Mutations in a minibinder against bacterial phosphoglycerate kinase

The target is phosphoglycerate kinase from Bacteria; the sequence shown may be one domain of it.

Target sequence: MGLDMYAHSIKADLVTDLSEVDAKVFNGKGGTKDGAEPDEFFVWRKHPNLHGWMEQLYKEKGGQNPDFNLNSLHLNRKDMEALKVDIEMNRLPETEGFFFGESDGSEREDDLKFVNQALSLIEQGHRIYYYAWW

Starting minibinder, the reference for step 1: DNFLSDEDREEIEELVFKIKRMLINYAFDEKNVERVEEILEKIKKRVSGEYDEEDEKIMLKKLKKVAKDPEFAIIVEYLLKILKILEEAEKNQ

Predicted structure:
């Protein structure tokens, strides 16, 4: 209940499931070496316009779940650079959902902080995953 | 339909957020994770005003099974708090 949104990182050499969508990298489902779990580095609550941007990317990468709920999404450097531009230009898609709340513009600074943290982790050799639960 | 106060709704949402955050960040027994996910879906229905006596019976059975696993003790505590809030809200109508 409520749109809860997470970003996690894991060293790329620990990942065996390299799928762009729905990779089995969480909860010991076999997509990582030695039971490695991704580390949370960012959390949002009720930011539907960011979730909508992620949903568009999920579909572009071939995601098949129409609800985009409980689905992992790999985020590469190109994705984060595109997101940064869209945040800076106020181009996050206006998104609604019964449990999603509203994006009110106050999220902009945190969104840029997330992108810069994600880009830094990618440069350090991590893979980044978005995950939402609503 | 609006039997929950804003304060009760927010408290339930925070407890659910904590449960979700634990489940996504740690490796738990997969069957019990599935049971908690199903319990959370039934809570979501009940908060939306969709009470079903059979759903509550199923949810309580699953909760009993999850409660046997000591790794889920904190999650069970949070689930019991949610159910208490719902019960008190219904009693005060």
């Amino acid at each position: 209940m409520g749109l809860d949104m997470y970003a996690h990182s894991i060293k790329a050499d620990l990942v065996t499931d390299l799928s762009e969508v729905d990779a089995k990298v969480f909860n010991g489902k076999g997509g990582t070496k030695d039971g490695a779990e991704p580390d949370e580095f960012f959390v949002w609550r009720k930011h539907p316009n960011l979730h909508g941007w992620m949903e568009q990317l999920y579909k572009e990468k071939g995601g098949q779940n129409p609800d985009f709920n409980l689905n992992s999404l790999h985020l590469n450097r190109k994705d984060m650079e595109a997101l940064k531009v869209d945040i800076e230009m106020n181009r996050l898609p206006e998104t609604e959902g019964f449990f999603f709340g509203e994006s009110d513009g106050s999220e902009r600074e945190d969104d840029l902080k997330f992108v810069n943290q994600a880009l830094s982790l990618i440069e350090q050799g991590h893979r980044i995953y978005y995950y939402a639960w609503w | 339909d609006n039997f929950l106060s804003d304060e009760d709704r927010e408290e339930i949402e925070e407890l659910v957020f904590k449960i979700k955050r634990m489940l996504i960040n740690y490796a738990f027994d997969e069957k019990n994770v599935e049971r908690v996910e199903e319990i959370l879906e039934k809570i979501k229905k009940r908060v939306s005003g969709e009470y079903d006596e059979e759903d509550e019976k199923i949810m309580l059975k699953k909760l009993k099974k999850v409660a046997k696993d000591p790794e889920f003790a904190i999650i069970v505590e949070y689930l019991l708090k949610i159910l208490k809030i719902l019960e008190e809200a219904e009693k005060n109508q």

Structures and effects alike are computed, not measured: each reported effect rests on how a structure prediction model judged the interface.

Step 1 combined R9→D with L23→E, both on helix 1 of the binder. The pair was predicted to bind far worse than the reference, which stayed unchanged. In the reference, L23 lay against the target's W133, while R9 made only marginal contact with the target's M1. The double mutant was not placed reliably on the target, so its new contacts cannot be described. A plausible reason is that glutamate puts a negative charge where an uncharged side chain had met an aromatic ring, though the share of R9→D is unknown.

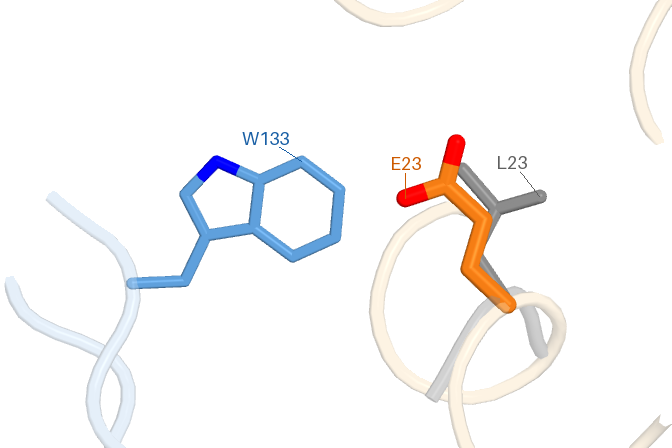
Close-up of L23→E, laid onto the earlier design's pose, with the old side chain gray, the new one orange and the target's W133 blue. Only one of the repeated predictions is pictured each time, with dashes for its possible hydrogen bonds; the text counts only contacts that most of the models share.

Step 2 tested F17→L/A27→G/L40→H/K44→I, again on the starting design. This set, too, was predicted to bind far worse, and none of it was kept. F17, on helix 1, had sat against D4, V43 and R45 of the target. On helix 2, L40 had covered the target's W133, and K44 had touched F99 while its side chain hydrogen-bonded to the backbone of W134. A27, in the loop between the helices, had no steady contact. The model lost its confident placement of the binder. Isoleucine cannot form the hydrogen bond that K44 made, which may have contributed, but four simultaneous changes cannot be separated.

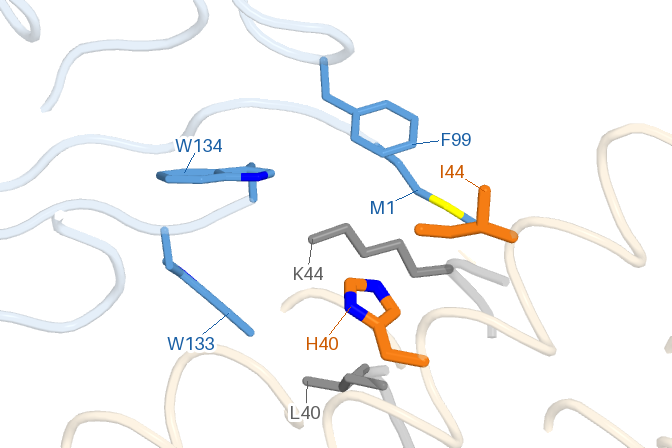
Close-up of K44→I and L40→H with the target's M1, F99, W133 and W134.

Step 3 brought together E13→A/F17→R/N25→S/S48→D. Predicted binding was far worse than that of the reference, so the starting design remained in place. E13 had formed a salt bridge with the target's K46 and rested on M1; N25 had hydrogen-bonded to H8 and E40. S48, on helix 2, only grazed F98 and F99. No dependable arrangement was modelled for the variant. One likely factor is charge: F17→R set a positive side chain in a place that included the target's own R45. The other three mutations may also have mattered.

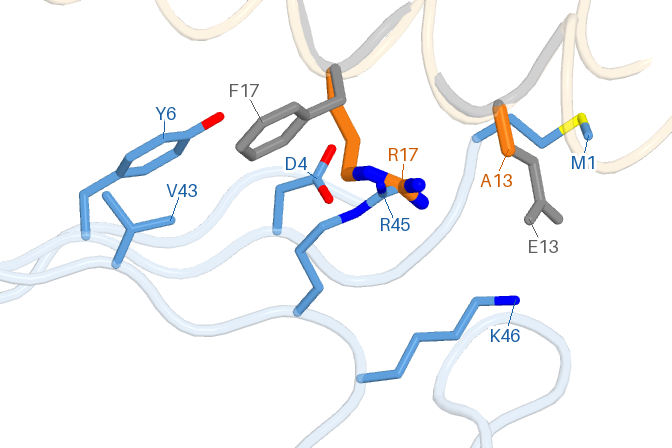
Close-up of F17→R and E13→A, laid onto the earlier design's pose, with the target's M1, D4, Y6, V43, R45 and K46.

Step 4 paired K20→H with N25→L on helix 1. The outcome was a large predicted loss of binding, and neither mutation was carried forward. K20 was one of the most connected residues in the reference: its side chain hydrogen-bonded to the backbone of the target's G2 and W133, formed a salt bridge with D4, and lay against D4 and W133. N25 supplied the hydrogen bonds to H8 and E40. The mutant had no trustworthy pose. Leucine's side chain cannot hydrogen-bond, so the polar contacts of N25 had no replacement, but the pair does not show which change did more harm.

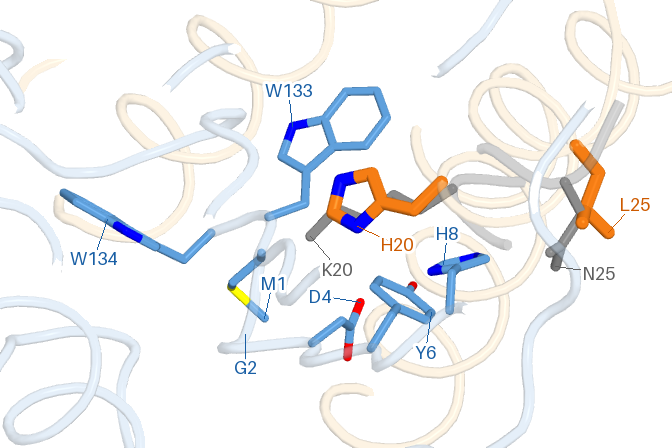
Close-up of K20→H and N25→L with the target's M1, G2, D4, Y6, H8, W133 and W134.

Step 5 joined V16→R to K20→R. The double mutant was predicted to bind far worse than the reference, which again stood. V16 had been only lightly in touch with the target's M1, whereas K20 had made the contacts with G2, D4 and W133 described above. Arginine keeps the positive charge of lysine, so loss of charge cannot be the explanation at position 20. Its bulkier end group may have fitted less well, or the large charged side chain at position 16 may have interfered. With the binder no longer confidently positioned, the contacts do not decide between these.

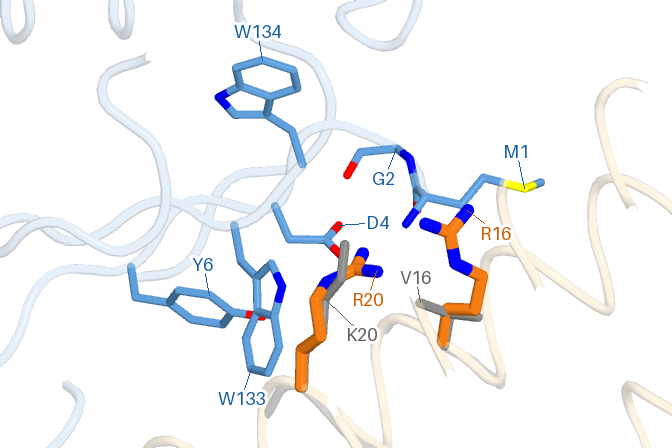
Close-up of K20→R and V16→R, laid onto the earlier design's pose, with the target's M1, G2, D4, Y6, W133 and W134.

Step 6 combined E13→D with N25→S. Predicted binding was about the same as for the reference, and the starting design was retained. Here the pose held. D13 kept the salt bridge with the target's K46 and the contact with M1, and its side chain added a hydrogen bond to the backbone of M1. S25, by contrast, lost the hydrogen bonds of N25 and only brushed against H8, E37 and P38. Elsewhere, the binder's E10 gained a salt bridge with R45, and F17 reached Y6. Preserving the negative charge at position 13 probably helped the variant hold its place; whether the gains offset the losses at position 25 is not certain.

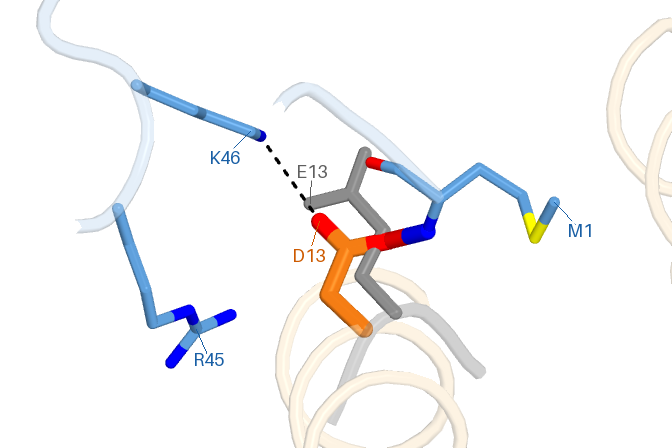
Close-up of E13→D with the target's M1, R45 and K46.

Step 7 tested R21→H/L40→Y. This pair was predicted to bind about as well as the reference, and it was not adopted. R21 had lain against the target's Y6 and formed a salt bridge with E40. H21 kept a link to E40 through a hydrogen bond, but the contact with Y6 was gone. Y40 shifted from W133 to M1, and the binder's unchanged N25 lost its hydrogen bond to H8. The surviving polar link to E40 may partly explain why the change was tolerated.

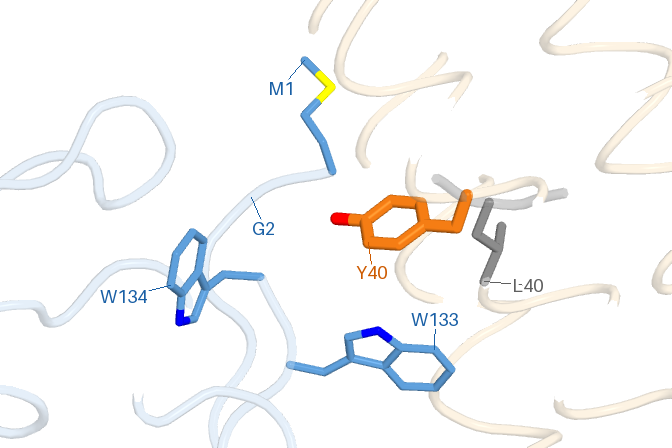
Close-up of L40→Y with the target's M1, G2, W133 and W134.

Step 8 coupled E13→K with R21→Y. Binding was predicted to be far worse, leaving the reference as it was. The reference had an acid at position 13 facing the target's K46 and a base at position 21 facing E40. The first mutation reversed a charge and the second removed one, and the model found no reliable pose. Lysine at position 13 would bring like charges together near K46, a reasonable explanation that also fits the tolerance of E13→D in step 6. The contribution of R21→Y remains unresolved.

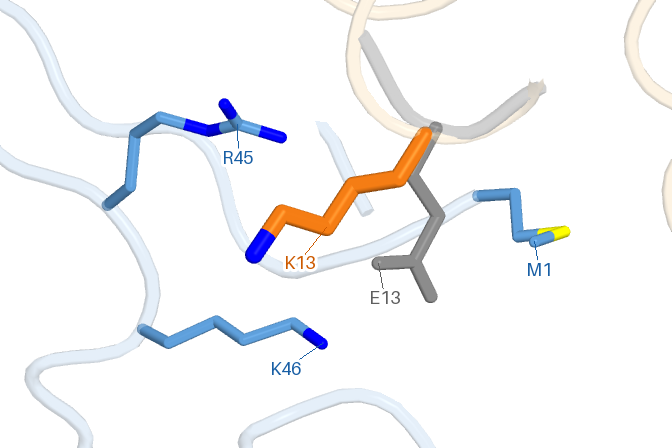
Close-up of E13→K, laid onto the earlier design's pose, with the target's M1, R45 and K46.

Step 9 introduced F17→Y/K20→N/Y26→F/A27→S. The combination was predicted to bind far worse and was dropped. Positions 26 and 27 are in the loop after helix 1, where Y26 had only a marginal contact with the target's N27 and A27 had none that was steady. The larger contacts at stake were those of F17 with D4, V43 and R45, and those of K20 with G2, D4 and W133. Asparagine is shorter than lysine and uncharged, so it could not restore the salt bridge with D4. That may be part of the cause, but the added hydroxyl of Y17 cannot be excluded.

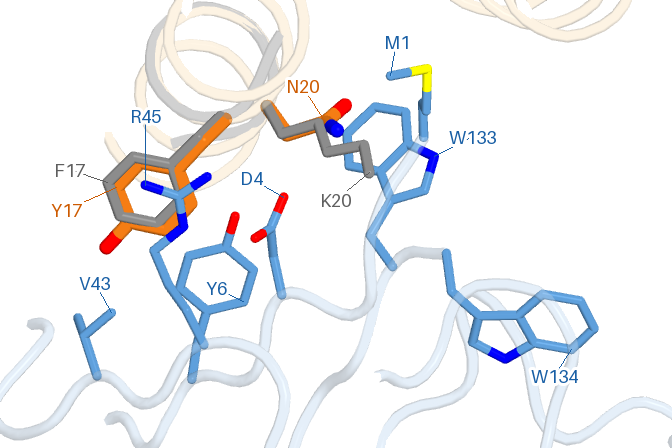
Close-up of K20→N and F17→Y, laid onto the earlier design's pose, with the target's M1, D4, Y6, V43, R45, W133 and W134.

Step 10 changed the same two helix 1 positions as F17→S/K20→Q. Again the predicted effect was a large loss, and the starting design continued as the reference. Serine is small and polar where phenylalanine had offered a broad, greasy surface to D4, V43 and R45. Glutamine can hydrogen-bond but has no charge to pair with D4. No confident placement was obtained. The likeliest reading is that serine left much of the F17 contact area unfilled, although the effect of K20→Q is mixed in with it.

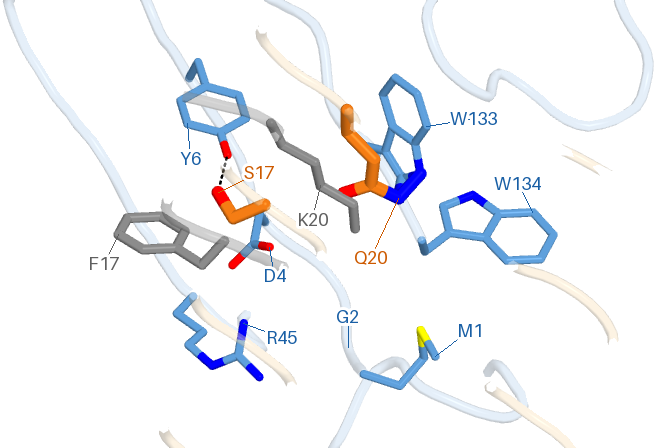
Close-up of K20→Q and F17→S with the target's M1, G2, D4, Y6, R45, W133 and W134.

Step 11 tested V16→I with K20→I. This variant was predicted to bind far worse than the reference and went no further. V16→I is a mild change, adding a little bulk near the target's M1. K20→I is more drastic, since isoleucine's side chain can neither hydrogen-bond to the backbone of G2 and W133 nor form a salt bridge with D4. That loss is the more probable cause, but the modelled binding pose was not reliable enough to confirm it.

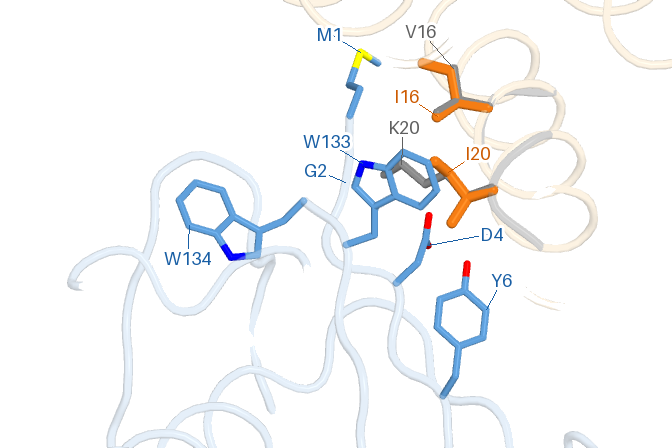
Close-up of K20→I and V16→I, laid onto the earlier design's pose, with the target's M1, G2, D4, Y6, W133 and W134.

Step 12 put E13→R together with R21→S. A far worse binder was predicted, and the reference did not change. As in step 8, the side chain facing the target's K46 went from negative to positive, while the one facing E40 lost its charge. Serine is also too small to replace the contact R21 had made with Y6. The pose was lost once more, consistent with charge repulsion at position 13, though R21→S may have contributed.

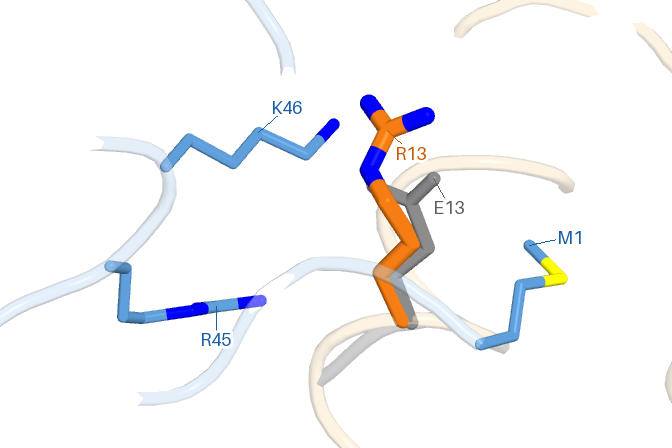
Close-up of E13→R, laid onto the earlier design's pose, with the target's M1, R45 and K46.

Step 13 joined F17→L to L23→E. The pair was predicted to bind far worse, and the starting design was kept. Leucine is still hydrophobic at position 17 but lacks the aromatic ring that had rested on D4, V43 and R45. Glutamate at position 23 placed a charge beside W133, as in step 1. The variant had no dependable pose. Both mutations had appeared in earlier losses, each with different partners, and the unfavorable charge at position 23 is again a plausible cause rather than an isolated one.

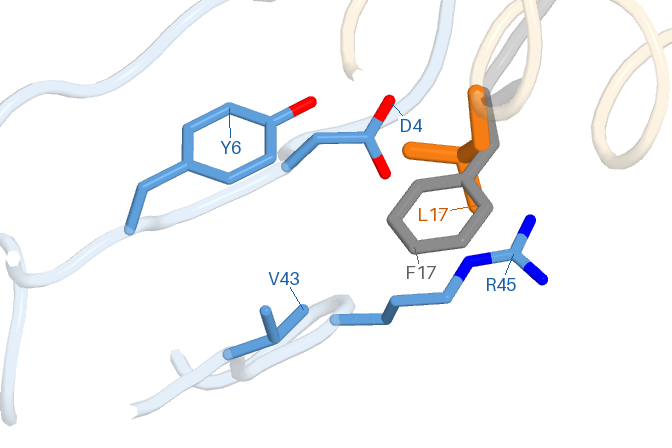
Close-up of F17→L, laid onto the earlier design's pose, with the target's D4, Y6, V43 and R45.

Step 14 combined I24→L on helix 1 with E87→K on helix 4. The double mutant was predicted to bind better and became the new reference, so both mutations were carried forward. I24 had touched the target's Y6, H8 and Y131; L24 kept all three and added F26. Position 87 had no steady target contact before or after. The extra hydrophobic contact with F26 may account for the gain, but E87→K was not tested separately.

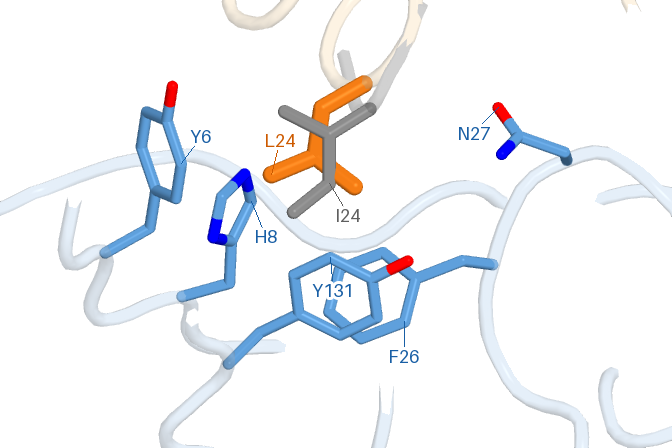
Close-up of I24→L with the target's Y6, H8, F26, N27 and Y131.

Step 15 added R9→M/E14→D/V16→S/E30→K to that reference. Together they were predicted to bind better, and all four were retained. D14 preserved the salt bridge that E14 had made with the target's R45. M9 moved from a slight contact with M1 to an equally slight one with F99, and S16 still only skimmed M1. The clearest change was on helix 2: E30 had made weak contacts with N27, G28 and K29, whereas the side chain of K30 hydrogen-bonded to the backbone of G28 and lay against that residue. This new bond may have helped, but the four contributions cannot be separated.

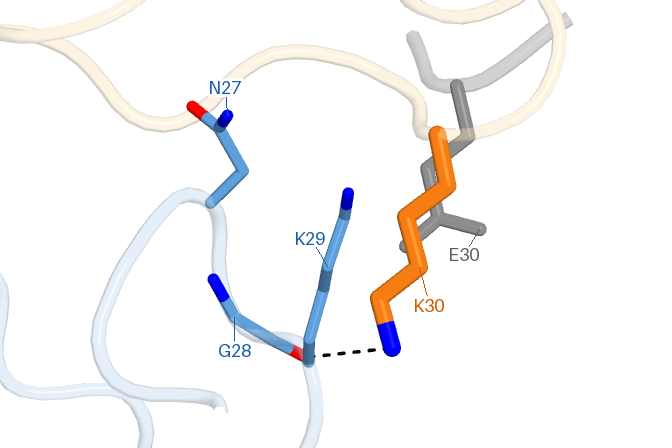
Close-up of E30→K with the target's N27, G28 and K29.

Step 16 tested K18→P/S48→M on the updated reference. The result was better predicted binding, and both mutations were kept. Position 18, on helix 1, had no steady contact with the target in either form, so the contacts say nothing about the proline. S48 had barely reached F98; M48 settled against F99. F17 gave up a contact with Y6 that it had held in the reference. A larger hydrophobic side chain beside an aromatic one is a sensible source of the gain, with the effect of K18→P left open.

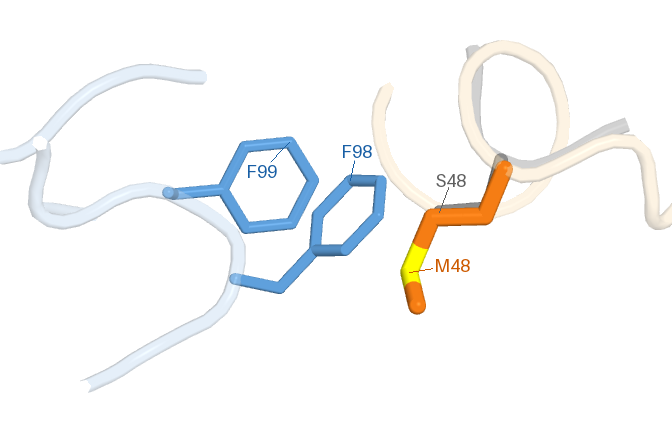
Close-up of S48→M with the target's F98 and F99.

Step 17 paired L23→T with Y78→L. Binding was predicted to improve over the reference, and both changes were accepted. T23 still touched the target's W133, and its backbone now hydrogen-bonded to N27. Position 78, on helix 4, had no steady target contact before or after. Nearby, F17 regained Y6, K20 added a contact with M1, and M9 exchanged F99 for M1, while I43 lost its contact with M1. Threonine, unlike the glutamate of steps 1 and 13, brings no charge to W133, which may be why it was accommodated; the role of Y78→L is unknown.

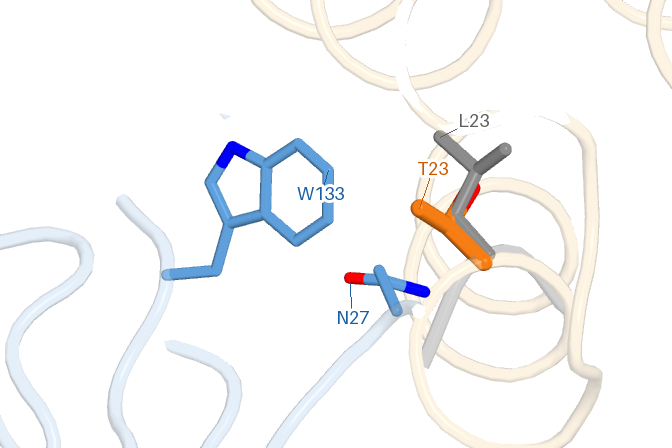
Close-up of L23→T with the target's N27 and W133.

The design from step 17 was the best overall, and it was predicted to bind far better than the starting design. It carries R9→M, E14→D, V16→S, K18→P, L23→T, I24→L, E30→K, S48→M, Y78→L and E87→K.

Final minibinder sequence: DNFLSDEDMEEIEDLSFPIKRMTLNYAFDKKNVERVEEILEKIKKRVMGEYDEEDEKIMLKKLKKVAKDPEFAIIVELLLKILKILKEAEKNQ

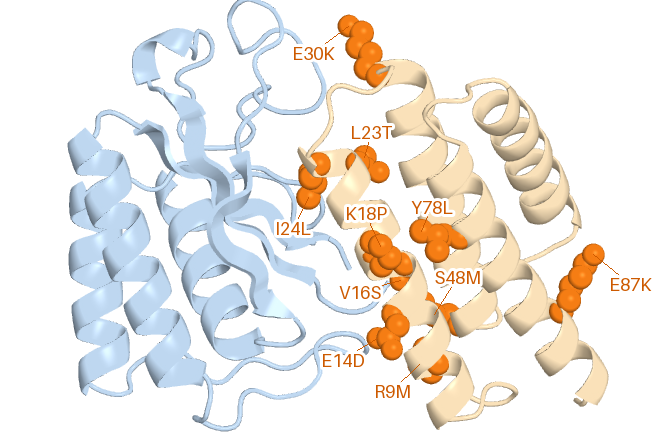
The whole final complex, with the target pale blue, the binder pale orange and the side chains that differ from the start shown as orange spheres.

The predictions favor a binder whose helix 1 carries most of the interface, with helix 2 covering the target's aromatic residues. Position 20 calls for lysine, which bonds to the backbone of M1, G2 and W133 and pairs with D4 in the final model. Histidine, arginine, asparagine, glutamine and isoleucine all appeared in far worse variants, though always with other mutations. Position 17 favors phenylalanine against D4, Y6, V43 and R45; leucine, arginine, tyrosine and serine fared badly there, again in combinations.

Charges should complement the target. An acid suits position 13, facing K46, and position 14, facing R45. Aspartate was tolerated at position 13, whereas alanine, lysine and arginine occurred only in heavy losses. Opposite E40, arginine at position 21 is a sound choice and histidine was tolerated, but tyrosine and serine came with large losses. N25 adds hydrogen bonds to H8 and E40, yet serine there was compatible with unchanged predicted binding in step 6, so its importance is less certain.

Near W133, position 23 accepts leucine or threonine, while glutamate is best avoided. Leucine at position 24 suits the aromatic group of Y6, F26 and Y131. On helix 2, L40 covers W133, K44 meets F99 and W134, and methionine at position 48 fits against F99. The evidence at position 16 is weaker, because the failures of arginine and isoleucine coincided with changes to K20; serine was accepted and ended up hydrogen-bonded to the backbone of M1. K30's bond to G28 was not among the final design's main contacts, so it is a less secure lesson. The mutations at positions 18, 78 and 87 accompanied gains without steady target contacts, and their value remains unexplained.